# Design review: an antibody Fv against a DUF4123 protein

The starting design was an antibody Fv set against a largely helical face of a DUF4123 domain-containing protein from Rhodanobacteraceae. All structures and outcomes here were predicted by computation, not measured.

Target: MRIVFKHEQQHIYAVLDGCMLAELPQRLQSSGCPCSCLFSGTLDPMLESAAPWLVELPAQAPFTRAILREVWNEHAGILLQTAAEIDLYTVRHHLRRFLRVSGPGGAPMLFRFYDPRAFRITVPRLRQADYKAFIGPLQGVFTEADDTVGALYFTADGAIEGQRLSFQLATTG

Starting design: VH: EVKLEESGGGLVQPGGSMKLSCAASGFKLEYYSMDWVRQSPEKGLEWVAEIDYYFGSVAIHYAESVKGRFTVSRDDSKSSVYLQMNSLRAEDTGIYYCSGFERAYWGQGTLVTVSA VL: QVVLTQSPGIMSASPGEKVTITCSASSSVEEMYWFQQKPGTSPKLWIYSASNLISGVPARFRGSGSGTSYSLTISRMEAEDAATYYCQQEKDGIITFGGGTKLEIK

In silico complex, binder last:
Amino acid sequence: MRIVFKHEQQHIYAVLDGCMLAELPQRLQSSGCPCSCLFSGTLDPMLESAAPWLVELPAQAPFTRAILREVWNEHAGILLQTAAEIDLYTVRHHLRRFLRVSGPGGAPMLFRFYDPRAFRITVPRLRQADYKAFIGPLQGVFTEADDTVGALYFTADGAIEGQRLSFQLATTG
Amino acid sequence: EVKLEESGGGLVQPGGSMKLSCAASGFKLEYYSMDWVRQSPEKGLEWVAEIDYYFGSVAIHYAESVKGRFTVSRDDSKSSVYLQMNSLRAEDTGIYYCSGFERAYWGQGTLVTVSA
Amino acid sequence: QVVLTQSPGIMSASPGEKVTITCSASSSVEEMYWFQQKPGTSPKLWIYSASNLISGVPARFRGSGSGTSYSLTISRMEAEDAATYYCQQEKDGIITFGGGTKLEIK
């Protein structure tokens, strides 16, 4: 099965973990791909470099193939699939609502949903309403599988757990 | 296509009450921020209230000028947001907009006039 | 609550001129937005996160700033850019707008 990059009616976004990818903000800025940091406010350069970054990955951009090859199976991010009318701002607004969760004793904690290891443990175990809310305006989320062979694909209309897929990056015409 | 349409505005006396409605289509209302913003020639744009979904909860915030007098609510089954306005004052006069997705989408507005 | 002061309140610019509109906050903010509004229409979100253009906004627009000092710049004024521009901040769930800057074409 081919990856979903082939359709002008769909967008692919990534949430990339700055902790796992050196000089991520500078690399994104140089790519020309639309991107935005998921954290608010003025960050010092170290925090900005370690933050999660949302980026739109156009199928034909050279950066898309390069970055996906670098990040897959490296715990460095997740992929998001949307309909074409869903823009970067909408995805950013949606994702930011899930960065904070209540931890033990009610303390606010960072939910690192963009780490595929944390994603696979936490998201499938959400209550059905919360799971559907998390998928929100997305068609689906791709993560690395725990065995490094394929991918998991999570949708609002499917089971809470992701569907195991053979994952293959392909360019489309 | 996302569409927001306000209704319920009109003329009301000071101290009166009015309920505004915002019909939303093209998205699932319950998962996103919805705001009321008003506009007058004297004050320009003024945020009034927000109702939002946060993971596992709902957050509601009000501008200080309306706190205790206005109540924002939503009915997800009707894809609608409401603004109940009580103890209305002349300074509440303006065009009231419904806005969503952190003010990415706006309705056309509904005029509220508070006048003796 | 954070007070936003825009400057200037009103200005004119000729086609091709560089335009700068400023927004000063009484304290640090978490999010900074810019809106464009033309007479008889609803405001339009123009810039988010201080510097990110909304899809469809012309590349001649630029947002910048941090902390308490923000600006919107048009590198070359066009007739269609005549509008009122508002900055808007968010902090701790509380939202405030600037007083607006009316930009007119000469």

Binder residues carry H: (heavy) or L: (light), numbered sequentially along each chain; unprefixed residues are the target's.

CDR-H2 lay against R97 and F98, with H:D52 forming a salt bridge to R97. CDR-H3 met Y89, T90 and H93. The light chain also cradled Y89, paired with R92 and R96, and reached the loop from S40 to T42.

## 1. H:Y53Q + L:E31A

H:Y53 rested on R97, F98 and A133, while L:E31 hydrogen-bonded to S40 and formed salt bridges with R92 and R96. The variant was one to drop, predicted to bind far worse than the start, which remained the incumbent. It had no reliable pose. Lost aromatic packing, lost charge pairing or both could have been responsible.

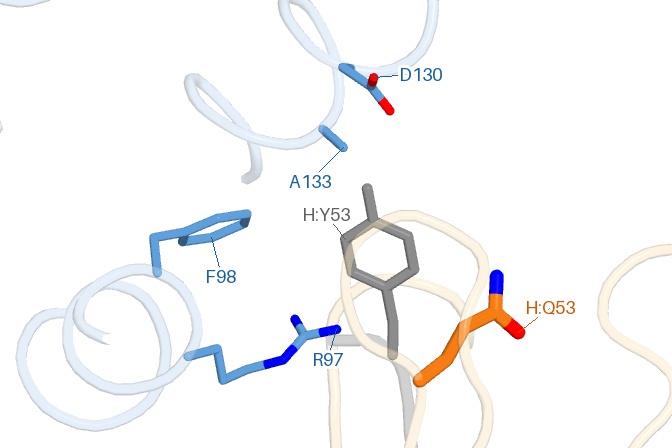
H:Y53Q beside R97, F98 and A133, with the old side chain gray, the new one orange and target residues blue. These views use one predicted model apiece and draw its polar contacts as dashes; some don't hold up in repeat predictions, and the text doesn't count them.

## 2. L:N52W

L:N52, in CDR-L2, hydrogen-bonded to the backbone of C35. Applied to this binder, the swap was predicted to be highly detrimental to binding. No dependable placement emerged, but tryptophan probably could not reproduce the small amide's bond in the space available.

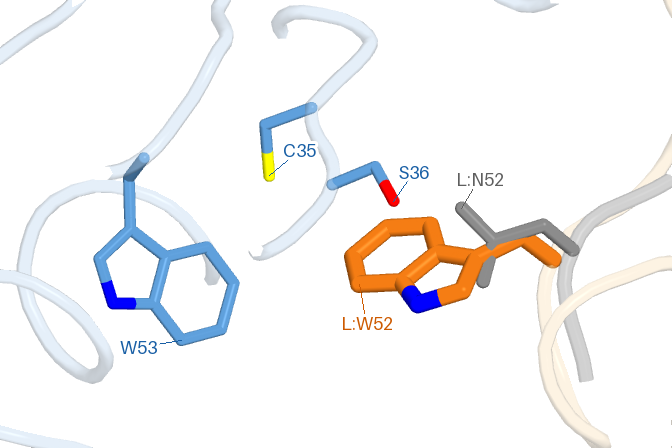
L:N52W near C35, S36 and W53.

## 3. H:Y54E + L:E31D

H:Y54 only grazed R97, whereas L:E31 engaged S40, R92 and R96. With both swaps, the complex was expected to be much less stable. Its geometry was uncertain. Aspartate kept the charge but may have been too short to span both arginines; the new glutamate in CDR-H2 could also have hurt.

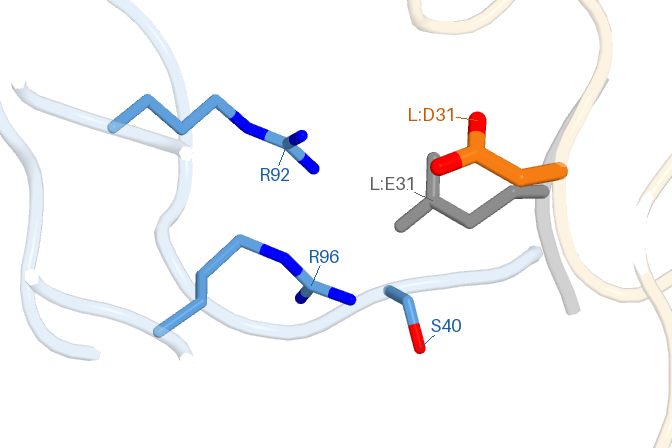
L:E31D with S40, R92 and R96.

## 4. H:Y32F + L:E31Y

H:Y32, in CDR-H1, lay against H94 and P137, and L:E31 paired with R92 and R96. This variant was a discard, with far weaker predicted binding. No trustworthy pose resulted. Replacing an acid with a bulky neutral ring beside two arginines was a plausible cause, though the missing H:Y32 hydroxyl could not be excluded.

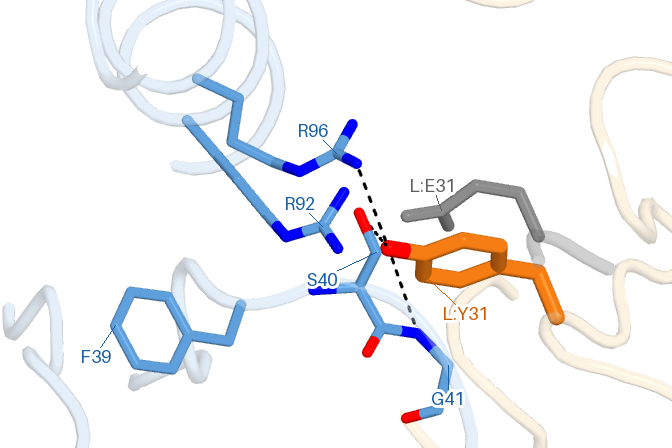
L:E31Y among S40, G41, R92 and R96.

## 5. L:E30S

L:E30, in CDR-L1, made a backbone-to-backbone hydrogen bond with G41. The swap was predicted to be neutral for binding and was not kept. Serine preserved that bond, which presumably depended little on the side chain. Elsewhere, H:Y31 lost its backbone bond to R97 without evident cost.

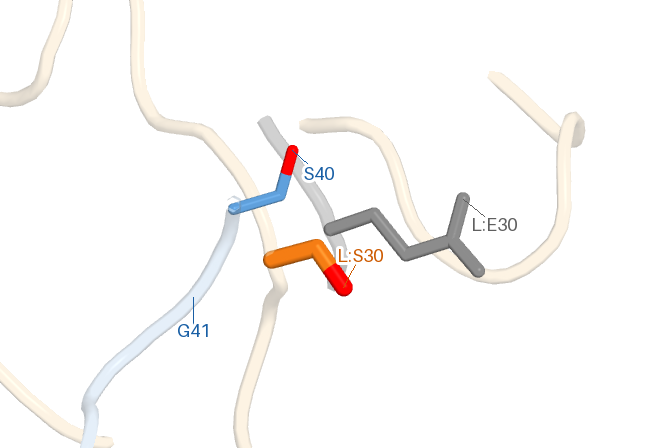
L:E30S next to S40 and G41.

## 6. H:S33Y

H:S33, in CDR-H1, hydrogen-bonded to H93. Once the binder acquired tyrosine there, the modelled complex was far less stable. The binder could not be placed reliably. A large ring probably did not fit where serine had approached the helix closely.

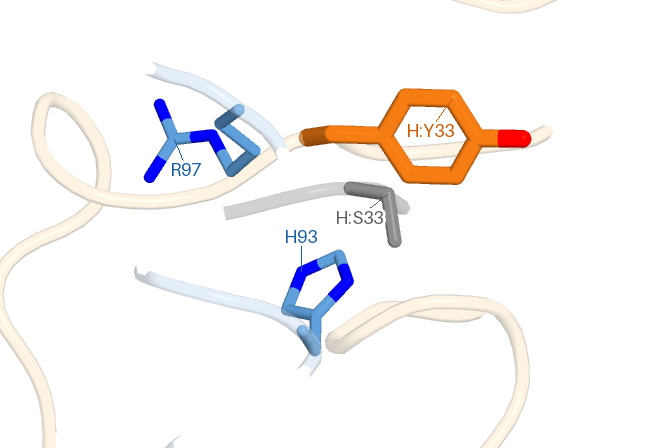
H:S33Y alongside H93 and R97.

## 7. H:F55H

H:F55, in CDR-H2, nestled against F98, V101, L126 and D130. The variant was dropped, predicted to bind much worse. Its contacts were uncertain, but the smaller, more polar histidine likely suited this mostly hydrophobic patch poorly.

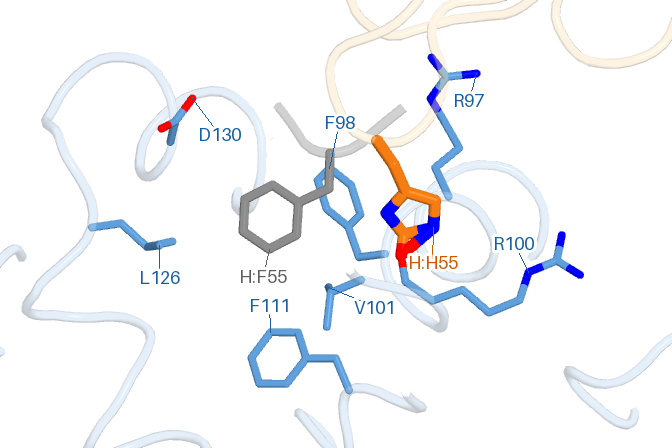
H:F55H amid F98, V101, F111, L126 and D130.

## 8. H:E102G

H:E102, in CDR-H3, leaned on and hydrogen-bonded to H93, while its backbone bonded to Y89. The swap was predicted to be highly beneficial for binding, and this design became the incumbent.

Glycine kept the Y89 bond but gave up the H93 contacts, and H:F101 also came off H93. Meanwhile H:F55 gained packing against F134, and the H:G56 backbone bonded to D130. Removing the glutamate may have relieved crowding or the cost of burying a charge, letting CDR-H2 settle closer.

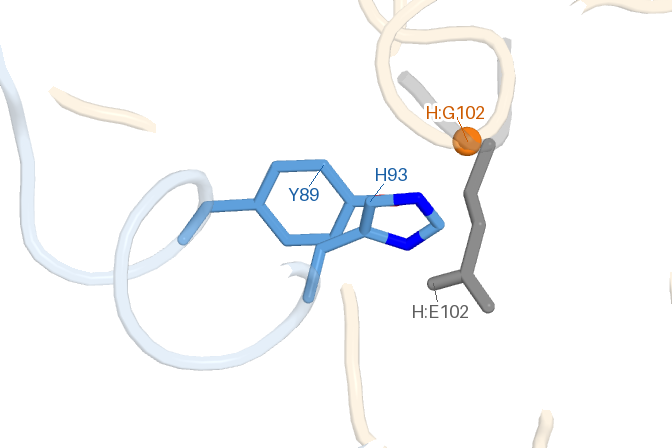
H:E102G beside Y89 and H93.

## 9. L:E30D

L:E30 still held G41 backbone to backbone. With aspartate there, the complex was expected to be about as stable as before, so the incumbent stayed. The bond persisted, again suggesting that this side chain mattered little.

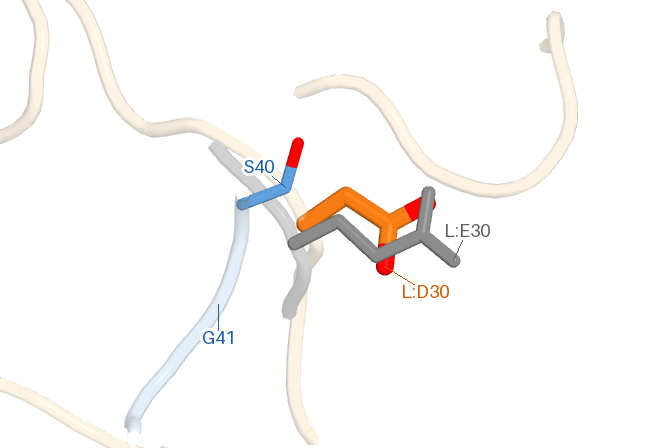
L:E30D near S40 and G41.

## 10. H:Y54M + L:Y48L

H:Y54 now touched F98, and the framework residue L:Y48 lay against Y89 and R92. The variant was rejected, with far poorer computed binding. No convincing pose was found. Leucine may have been a poor substitute for a broad ring against tyrosine and arginine, although the methionine's effect could not be separated.

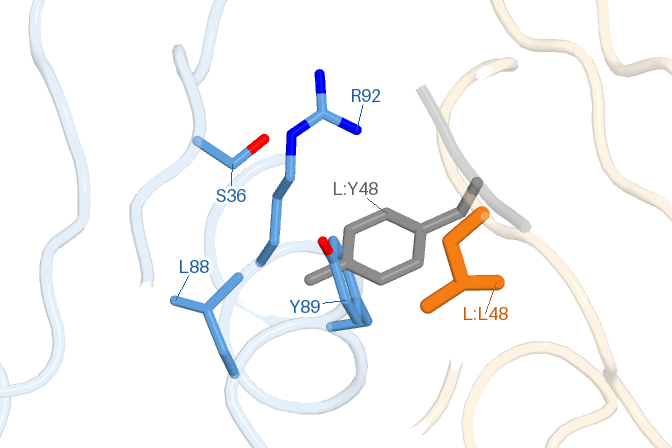
L:Y48L with L88, Y89 and R92.

## 11. H:F55Y + L:E31S

H:F55 sat among F98, V101, F111, L126, D130 and F134, while L:E31 engaged S40, R92 and R96. Together, the swaps were predicted to be strongly detrimental to binding. The binder's position was unresolved. A hydroxyl may have been costly in the hydrophobic pocket, and serine lacked the charge for salt bridges; either could explain the decline.

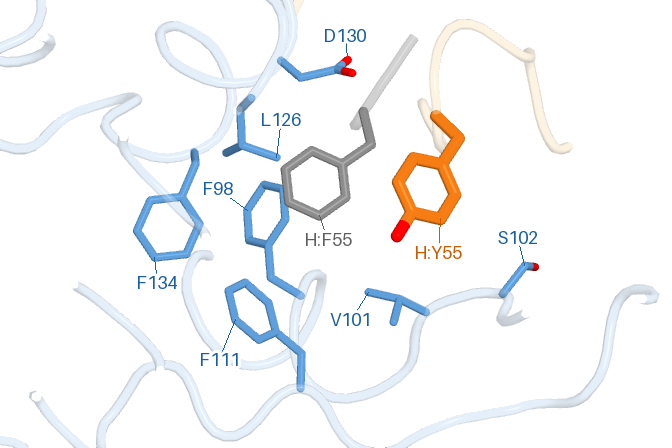
H:F55Y, laid onto the earlier design's pose, among F98, V101, F111, L126 and F134.

## 12. H:F101N + L:E30D

H:F101, in CDR-H3, rested on T90, and L:E30 bonded to the G41 backbone. With both swaps, the complex was predicted to be more stable, and both passed into the new incumbent.

Asparagine stayed against T90, added a hydrogen bond to it and made a backbone bond to Y89. L:D30 kept the G41 bond. Because L:E30D alone had been neutral, the gain probably came from H:F101N, whose small amide offered the threonine hydroxyl a partner.

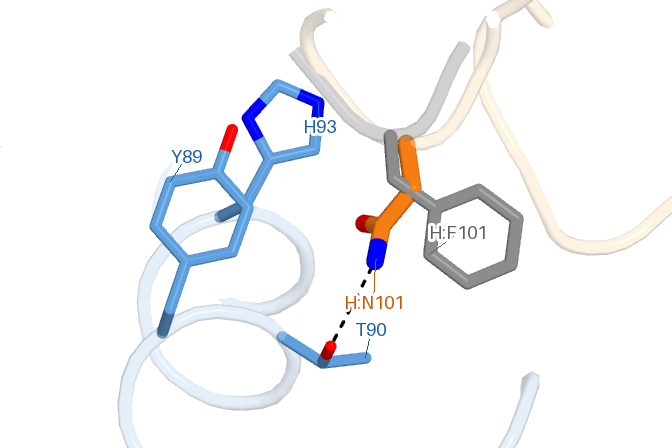
H:F101N next to Y89, T90 and H93.

## 13. H:Y31W + H:Y53K

H:Y31 lay on G136 and P137, H:Y53 lay on A133, and both bonded to R97 through their backbones. The variant brought no predicted gain or loss, and the incumbent stood. Tryptophan reproduced the tyrosine's contacts, while lysine lost A133 but kept the R97 bond. The backbones perhaps mattered more here than the particular side chains.

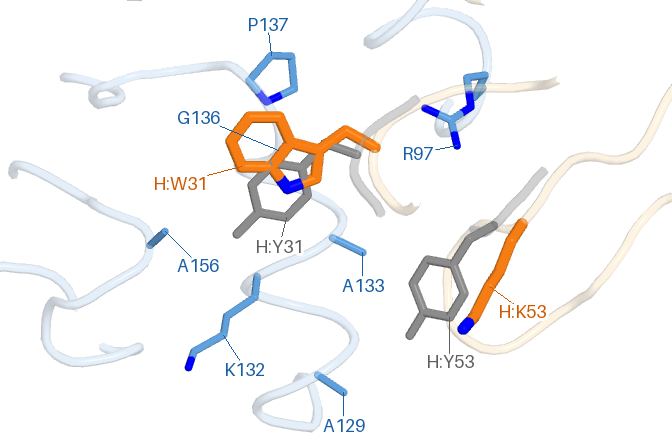
H:Y31W + H:Y53K with R97, A133, G136 and P137.

## 14. H:Y31V + H:Y54V

H:Y31 contacted R97, G136 and P137, and H:Y54 touched F98. Applied to the incumbent, the pair was predicted to be neutral for binding and was not adopted. H:V31 retained R97 and G136 but lost P137, while H:V54 met both R97 and F98. Smaller nonpolar side chains apparently sufficed, unless opposing effects cancelled.

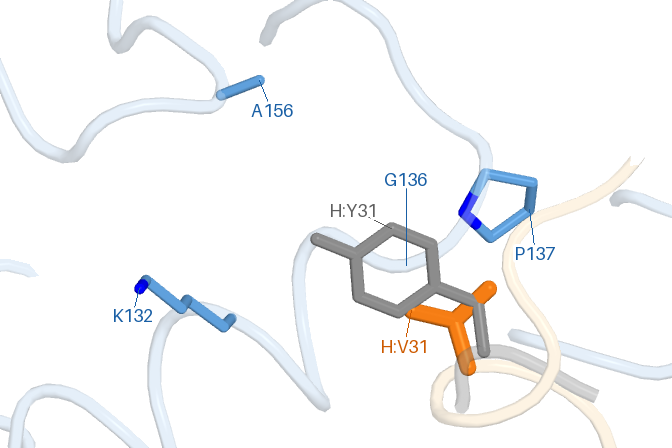
H:Y31V near K132, G136 and P137.

## The final design and what the target wants

Design 12 was the best overall, carrying H:F101N + H:E102G + L:E30D. It had a confidently modelled interface and was predicted to bind far better than the start.

Final design: VH: EVKLEESGGGLVQPGGSMKLSCAASGFKLEYYSMDWVRQSPEKGLEWVAEIDYYFGSVAIHYAESVKGRFTVSRDDSKSSVYLQMNSLRAEDTGIYYCSGNGRAYWGQGTLVTVSA VL: QVVLTQSPGIMSASPGEKVTITCSASSSVDEMYWFQQKPGTSPKLWIYSASNLISGVPARFRGSGSGTSYSLTISRMEAEDAATYYCQQEKDGIITFGGGTKLEIK

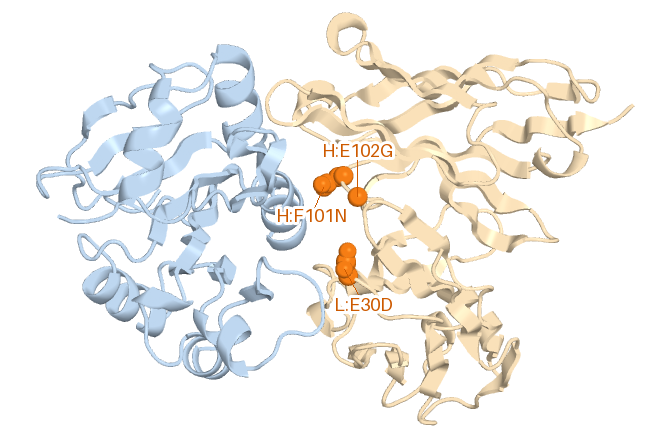
The whole final complex, with the target pale blue, the binder pale orange and side chains that differ from the start as orange spheres.

The predictions favored compact CDR-H3 residues against Y89, T90 and H93: glycine at H:102, bonding through its backbone, and a small polar amide at H:101. They also favored phenylalanine at H:55 for the hydrophobic pocket, and small hydrogen-bonding side chains at H:33 and L:52.

Glutamate at L:31, facing R92 and R96, and tyrosine at L:48, against Y89, looked worth preserving, although both were changed only in paired swaps. The H:D52 salt bridge to R97 persisted but was never tested. L:30 and H:31 tolerated variety, and H:53 and H:54 each accepted a replacement within a neutral pair.

The predictions argued against bulky rings at H:33 or L:52, added polarity at H:55 and, less certainly, any shortening or neutralizing of L:E31.